# Antibody Fv variants against an AsnC/Lrp ligand binding domain

The target was a transcription regulator AsnC/Lrp ligand binding domain-containing protein from the TACK group.

Target sequence: MSWLVKACVLIKAVPTKMDNILRYLQGLPQVRKAYFVYGRFDIACFIEAGSPSEVAELTAKINSVEGVRSTETLMEA

Starting Fv, with heavy (HC) and light (LC) chains each numbered sequentially: VH: QVQLQQSGPELVRPGVSVKISCKGSGYIITDSRIHWVKQSHAESLEWIGVINAQVLVTNYNQKFKDKATMTVDISSSTAYLELARLTSEDSAIYYCARQPLEPNRIDYWGQGTLVTVSS VL: DIVMTQTPKFLLVSAGDKVTITCKASQSVFSSVTWYQQKPGQSPKLLIYYASNRFTGVPDRFTGSGYGTDFTFTISTVQAEDLAVYFCQQLYDHPLTFGGGTKVEIK

Folding the sequences together gives this model.
Amino acid sequence: MSWLVKACVLIKAVPTKMDNILRYLQGLPQVRKAYFVYGRFDIACFIEAGSPSEVAELTAKINSVEGVRSTETLMEA
Amino acid sequence: QVQLQQSGPELVRPGVSVKISCKGSGYIITDSRIHWVKQSHAESLEWIGVINAQVLVTNYNQKFKDKATMTVDISSSTAYLELARLTSEDSAIYYCARQPLEPNRIDYWGQGTLVTVSS
Amino acid sequence: DIVMTQTPKFLLVSAGDKVTITCKASQSVFSSVTWYQQKPGQSPKLLIYYASNRFTGVPDRFTGSGYGTDFTFTISTVQAEDLAVYFCQQLYDHPLTFGGGTKVEIK
């Protein structure tokens, strides 16, 4: 049984790395869309995955990207 | 109906470049990513890379980074794969394939373009 | 790179037989595996996505299962028209690698 999970990963990033991070995200297979935002966060990244565990692992991968300072993940019901 | 129509076969000498086209119809190209895949023989598929047609962002398999260049002409709904400095190892069938807005699937493939590099 | 080890490489079967093909990933890809059919002289066709979901128009005899590293593709009652090479592909992380393929021939 396959269950699709949707989430938004909000990213704080080092300014000089923001373009590289956005391009990385836009290439990820699980990412529907990613774009710059203004305010408390710098990038919003919308993903679909087959389980909450996959979302957690993908978030960990995103956190390890050069220039990512922190992330918050908002799960869709 | 979603269709990907690729340019015809190429017979070339070593050292030249070729540019393969992949014209999409039946969908909005900017709502998609276009993947390129090399088939060297019946049991060998290799992922070359993907281009996000909305933002023109590319991701290459490192193996093909210095060989392949992917572009998109949005106005003609056509994706391109350019292969540089061809050798006999580049002889293969090259496919384009569409990934829709939904991630996690590559659903429709072009018919393939045979590239033959002769000595 | 995530290595997808696909077995067997070749199957010779009779119509009506059950065909089972496996792919093992060198690391977890969760459920991000697709299965393709490539008939002679044709381009690949998507059969199964996200490990177990049949694509539009794909007959019920084609099924997929698995999670993590071990994935199975099954043809419950093989038909003559199923003569093809079958490939798995992981869509979890770049490069999006394929299995080595399984050639299925019908006696």

All structures and binding outcomes here were computed predictions, not laboratory measurements.

## LC H94D

In CDR-L3, H94 hydrogen-bonded to the target's G27 backbone and lay against G27 and P29. The variant was predicted to bind far more weakly than the starting design, which remained the incumbent. No reliable pose emerged. A short, charged aspartate probably suited this backbone and proline surface poorly.

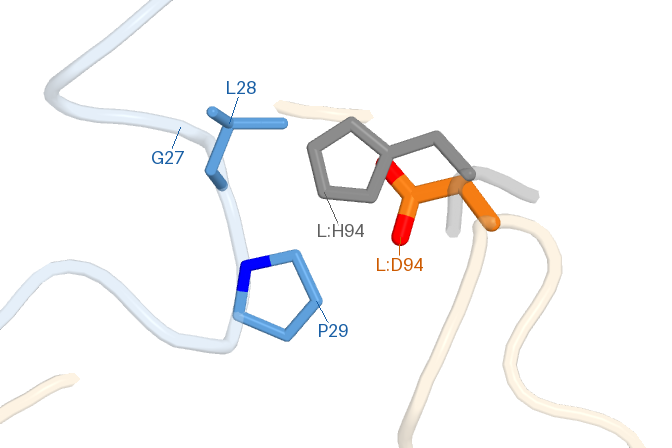
LC H94D near target G27, L28 and P29, with the old side chain gray, the new one orange and target residues blue. Each close-up shows one of several predicted models, with close polar atoms joined by dashes; the text counts only contacts that most of the models share.

## LC H94Y

The same histidine, resting on target G27 and P29, became tyrosine. This boosted predicted binding, and the variant became the incumbent. Y94 kept those contacts and the backbone hydrogen bond, its larger ring perhaps covering the proline better.

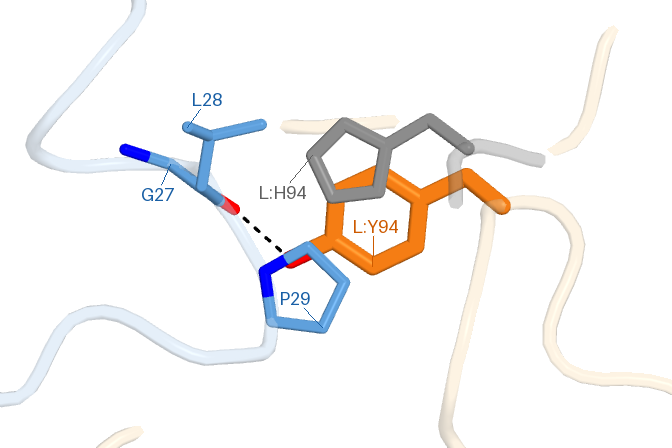
LC H94Y beside target G27, L28 and P29.

## HC V57T and HC P103G

V57 in CDR-H2 touched target R23, while P103 in CDR-H3 lay against target Q30, V31, R32 and E48. Introducing both mutations brought a large decline in predicted binding, and they were dropped. T57 only grazed target Q26, and G103 made just a backbone hydrogen bond to E48. Lost packing or a floppier loop could have been responsible.

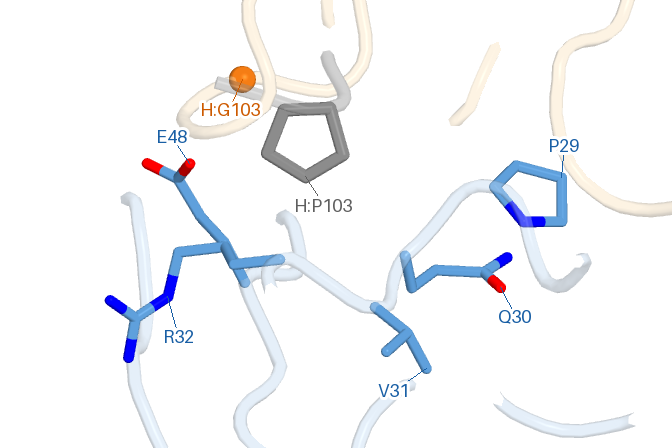
HC P103G with target P29, Q30, V31, R32 and E48.

## LC S32I

S32 in CDR-L1 hydrogen-bonded to E54 on a target helix. Modelled binding was far weaker than the incumbent's. I32 touched target Q30 instead, and HC P103 and LC F30 lost contacts, though HC E102 gained a salt bridge to target R32. The glutamate probably needed a small polar partner.

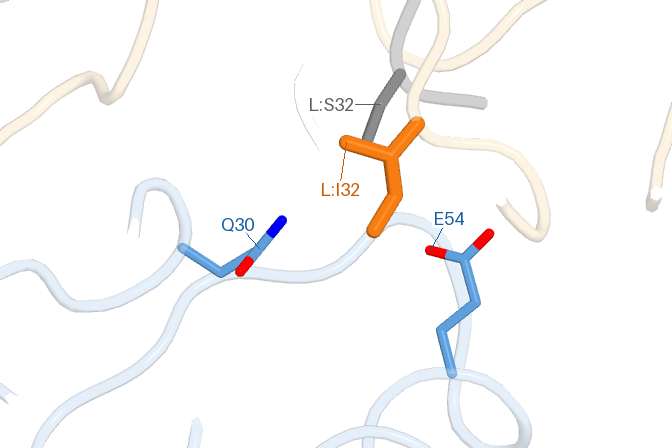
LC S32I with target Q30 and E54.

## HC N52Q and LC S52N

HC N52 in CDR-H2 hydrogen-bonded to the target's Q26 backbone, and LC S52 in CDR-L2 to target S2. The pair reduced predicted binding and was discarded. LC N52 still bonded to S2, but HC Q52 hardly reached Q26, and HC V57 left target R23. The longer glutamine was the likelier cause, though it was not isolated.

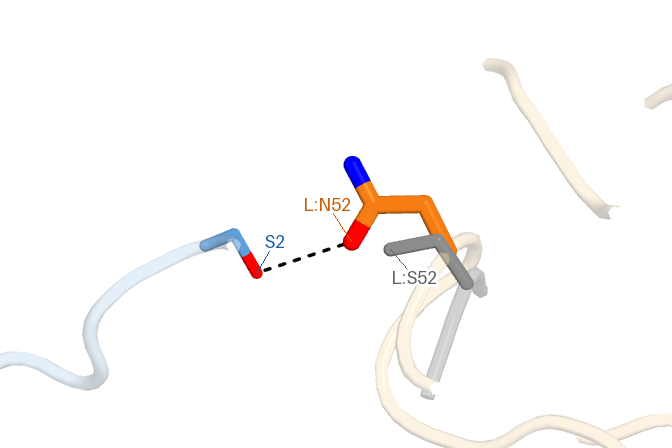
LC S52N next to target S2.

## LC Y92G

Y92 in CDR-L3 rested against target E54, and its backbone hydrogen-bonded to target Q30. Introducing glycine gave a steep decline in predicted binding. The backbone bond survived, suggesting that the ring's packing or the loop's stiffness mattered.

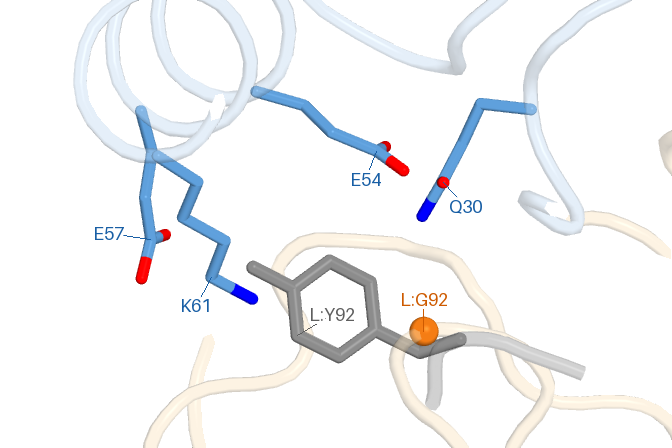
LC Y92G with target Q30, E54, E57 and K61.

## HC R33Y and LC F30G

R33 in CDR-H1 hydrogen-bonded to the target backbone at Q26, L28 and V31. F30 in CDR-L1 covered target S53, E54 and E57. The variant was expected to bind far more weakly than the incumbent, and its pose was uncertain. Tyrosine could hardly replace arginine's spread of hydrogen-bond donors, and glycine offered no ring, so either loss may have sufficed.

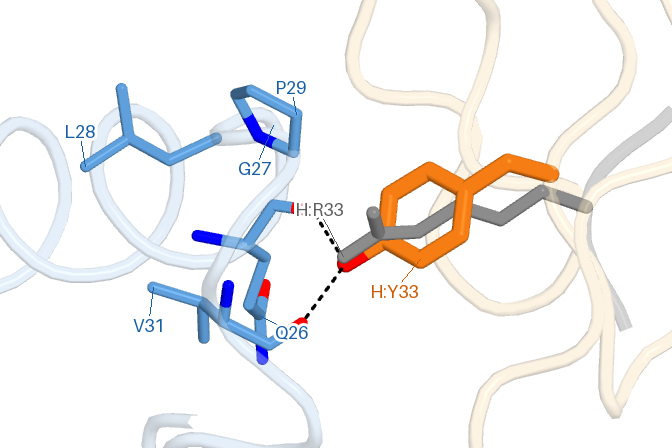
HC R33Y with target Q26, G27, L28, P29 and V31.

## HC L101E

L101 in CDR-H3 brushed R32 on a target strand. The mutation did not appreciably alter predicted binding and was not kept. E101 formed a salt bridge with R32, but the cost of shedding water may have cancelled the gain.

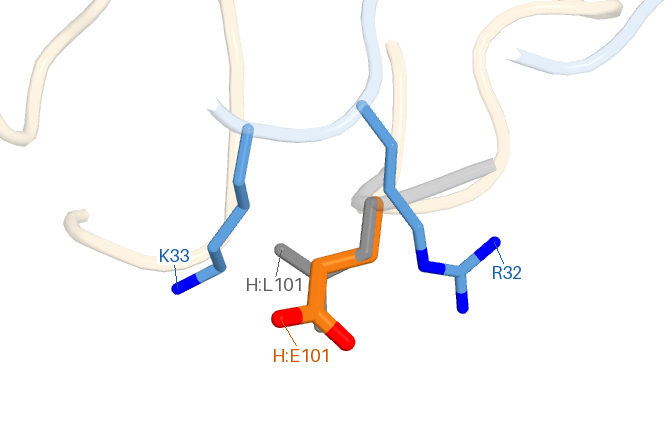
HC L101E near target R32 and K33.

## LC Y94S

Y94 covered target G27 and P29 and bonded to the G27 backbone. With serine came a decline in predicted binding. S94 touched only G27, and HC contacts around target Q26 rearranged. Serine was probably too short to stand in for a ring.

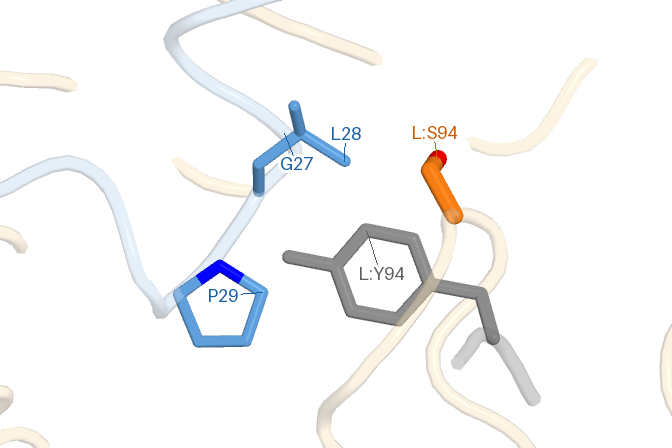
LC Y94S beside target G27, L28 and P29.

## HC N59S

N59 in CDR-H2 made only glancing contact with target G27. Computed binding was weaker than the incumbent's. S59 skimmed G27 similarly, and contacts shifted around target S2, none of which clearly explained the result.

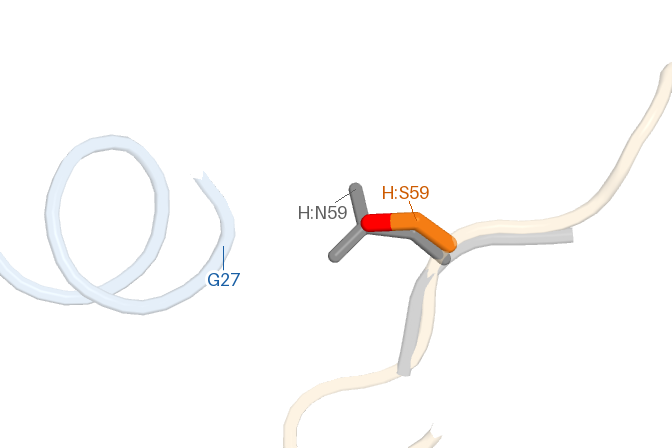
HC N59S near target G27.

## HC V55T

V55 in CDR-H2 leaned on Q26 in a target helix. Threonine reduced predicted binding. It kept that contact, but HC N52 lost its bond to the Q26 backbone. Replacing a methyl with a hydroxyl may have unsettled the loop.

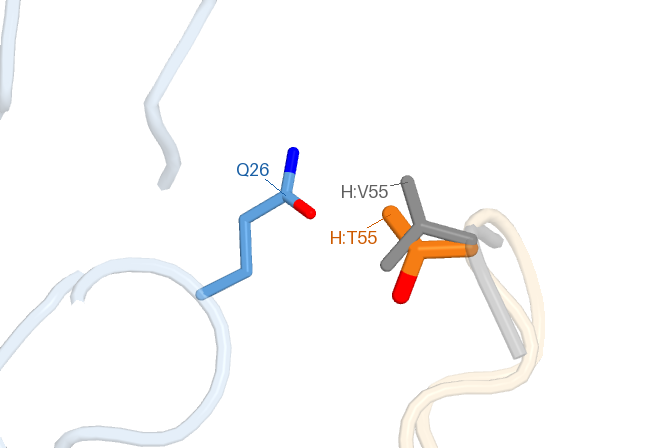
HC V55T next to target Q26.

## HC N52K

N52, hydrogen-bonded to the target's Q26 backbone, became lysine. Predicted binding declined. K52 lay along Q26 and G27 and bonded to the G27 backbone instead. Meanwhile HC R33 lost its bond to Q26, HC V57 left target R23, and LC D93 lost its salt bridge to target K61. Like glutamine, lysine seemed too long here.

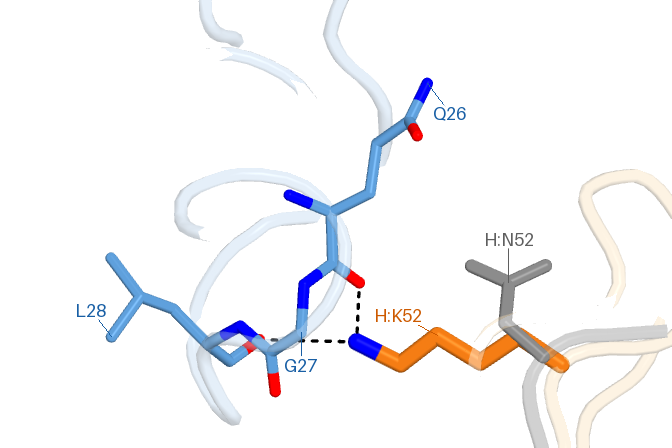
HC N52K with target Q26, G27 and L28.

## HC V57W and LC D93S

V57 touched target R23, and D93 in CDR-L3 formed a salt bridge with target K61. Modelled binding was much weaker than the incumbent's, so neither mutation was kept. W57 settled on target Q26 and G27, HC N52 lost its backbone bond, and S93 merely brushed target P29. Crowding, the missing charge or both may have been to blame.

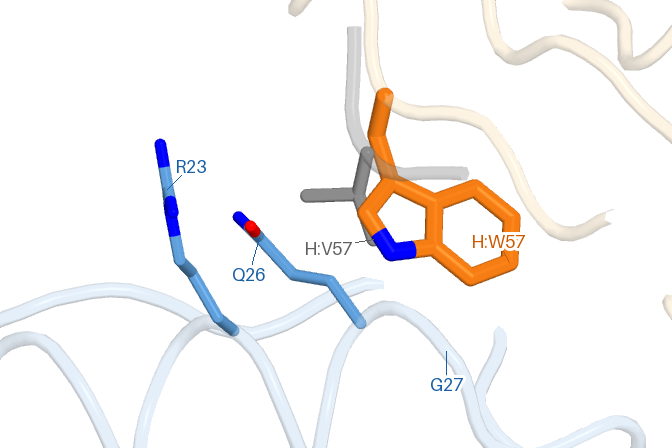
HC V57W with target R23, Q26 and G27.

## HC Q99H

Q99 in CDR-H3 just grazed target P29. Histidine boosted predicted binding and joined LC Y94 in the incumbent. H99 also touched P29 only lightly, but HC E102 gained salt bridges to target K6 and R32, while HC P103 and HC R33 lost contacts. The benefit may have come indirectly, through a repositioned CDR-H3.

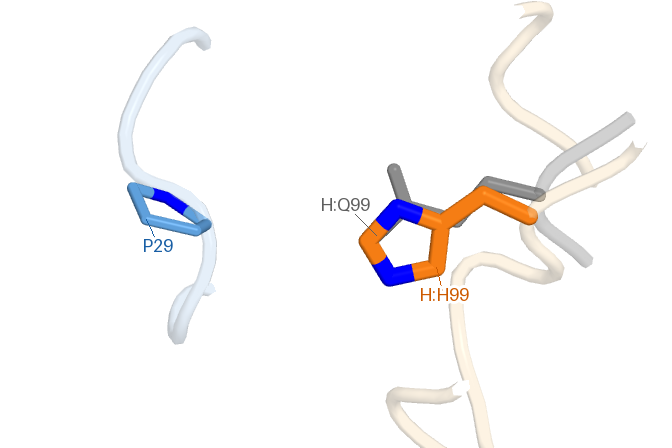
HC Q99H near target P29.

## HC P103I and LC Y92F

P103 by now scarcely reached target E48. Y92 lay against target E54 and hydrogen-bonded to target K61 and, through its backbone, Q30. Introducing both mutations improved predicted binding, making a new incumbent. I103 met target L4, and F92 kept the E54 and Q30 contacts without the K61 bond. HC R33 and HC H99 closed onto target P29, while HC E102 left K6. Better nonpolar packing was a plausible reason, though neither mutation could be credited alone.

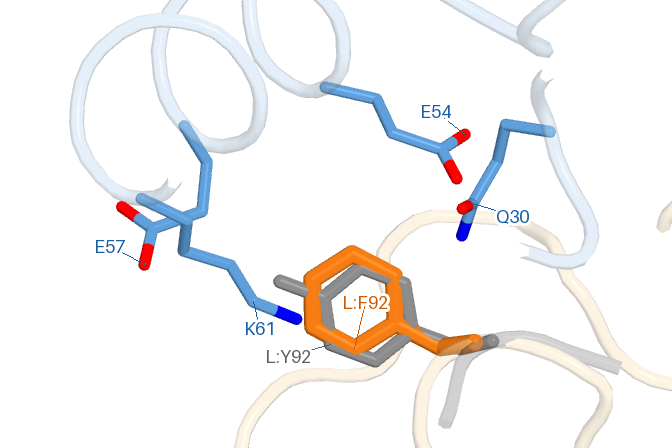
LC Y92F with target Q30, E54, E57 and K61.

## HC I103L and LC Y94K

I103 touched target L4, and Y94 held target G27 and P29. The variant's predicted binding was far weaker than the incumbent's, and it was dropped. L103 only skimmed target E48, K94 found no stable contact, and HC R33 and HC N104 lost their packing against P29. Losing the ring fitted the earlier pattern at LC 94, but leucine may have contributed.

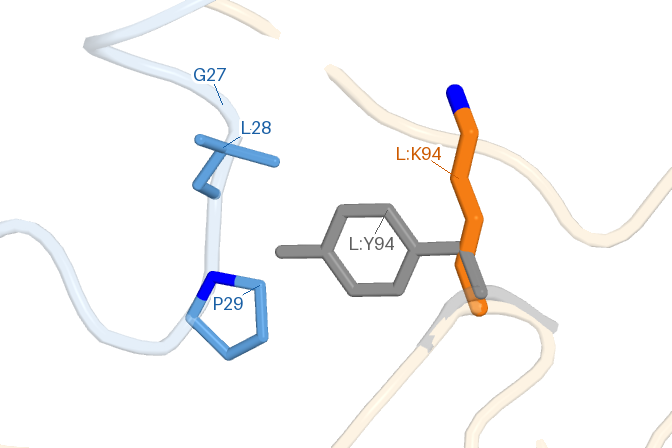
LC Y94K beside target G27, L28 and P29.

## The best design

The best design carried LC H94Y, HC Q99H, HC P103I and LC Y92F. It was predicted to bind far better than the start, with a confidently modelled interface.

Final sequence: VH: QVQLQQSGPELVRPGVSVKISCKGSGYIITDSRIHWVKQSHAESLEWIGVINAQVLVTNYNQKFKDKATMTVDISSSTAYLELARLTSEDSAIYYCARHPLEINRIDYWGQGTLVTVSS VL: DIVMTQTPKFLLVSAGDKVTITCKASQSVFSSVTWYQQKPGQSPKLLIYYASNRFTGVPDRFTGSGYGTDFTFTISTVQAEDLAVYFCQQLFDYPLTFGGGTKVEIK

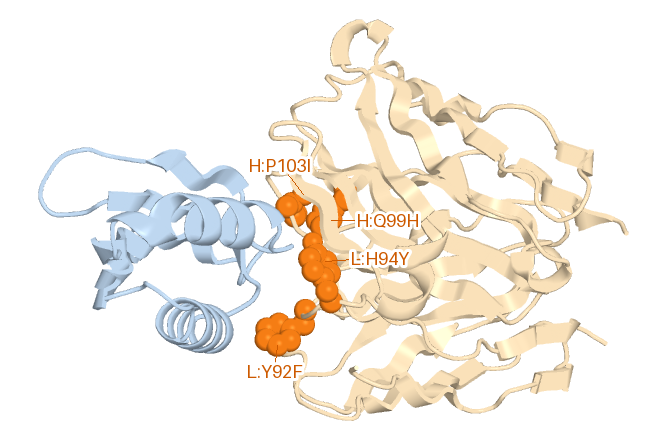
The whole final complex, with the target pale blue, the binder pale orange and side chains differing from the start as orange spheres.

## What the predictions favored

The interface centred on target Q26 to V31, where a helix ran into a loop. Around P29 the predictions favored a ring at LC 94, with tyrosine best, alongside HC H99 and HC N104. Backbone hydrogen bonds came from HC R33 and a compact asparagine at HC 52, with valines at HC 55 and 57 against the helix.

At target E54, they favored a small hydroxyl at LC 32 and an aromatic ring at LC 92. The best design also retained LC F30 on that helix, LC D93 opposite target K61 and HC I103 against target L4, although these positions were only varied in pairs. LC Y50, lying across target L4 and E48 to G50, was never varied.

The predictions disfavored short or charged residues at LC 94, longer ones at HC 52, isoleucine at LC 32, threonine at HC 55, serine at HC 59 and glycine in place of contacting rings. A new salt bridge to target R32 was not enough by itself to improve predicted binding.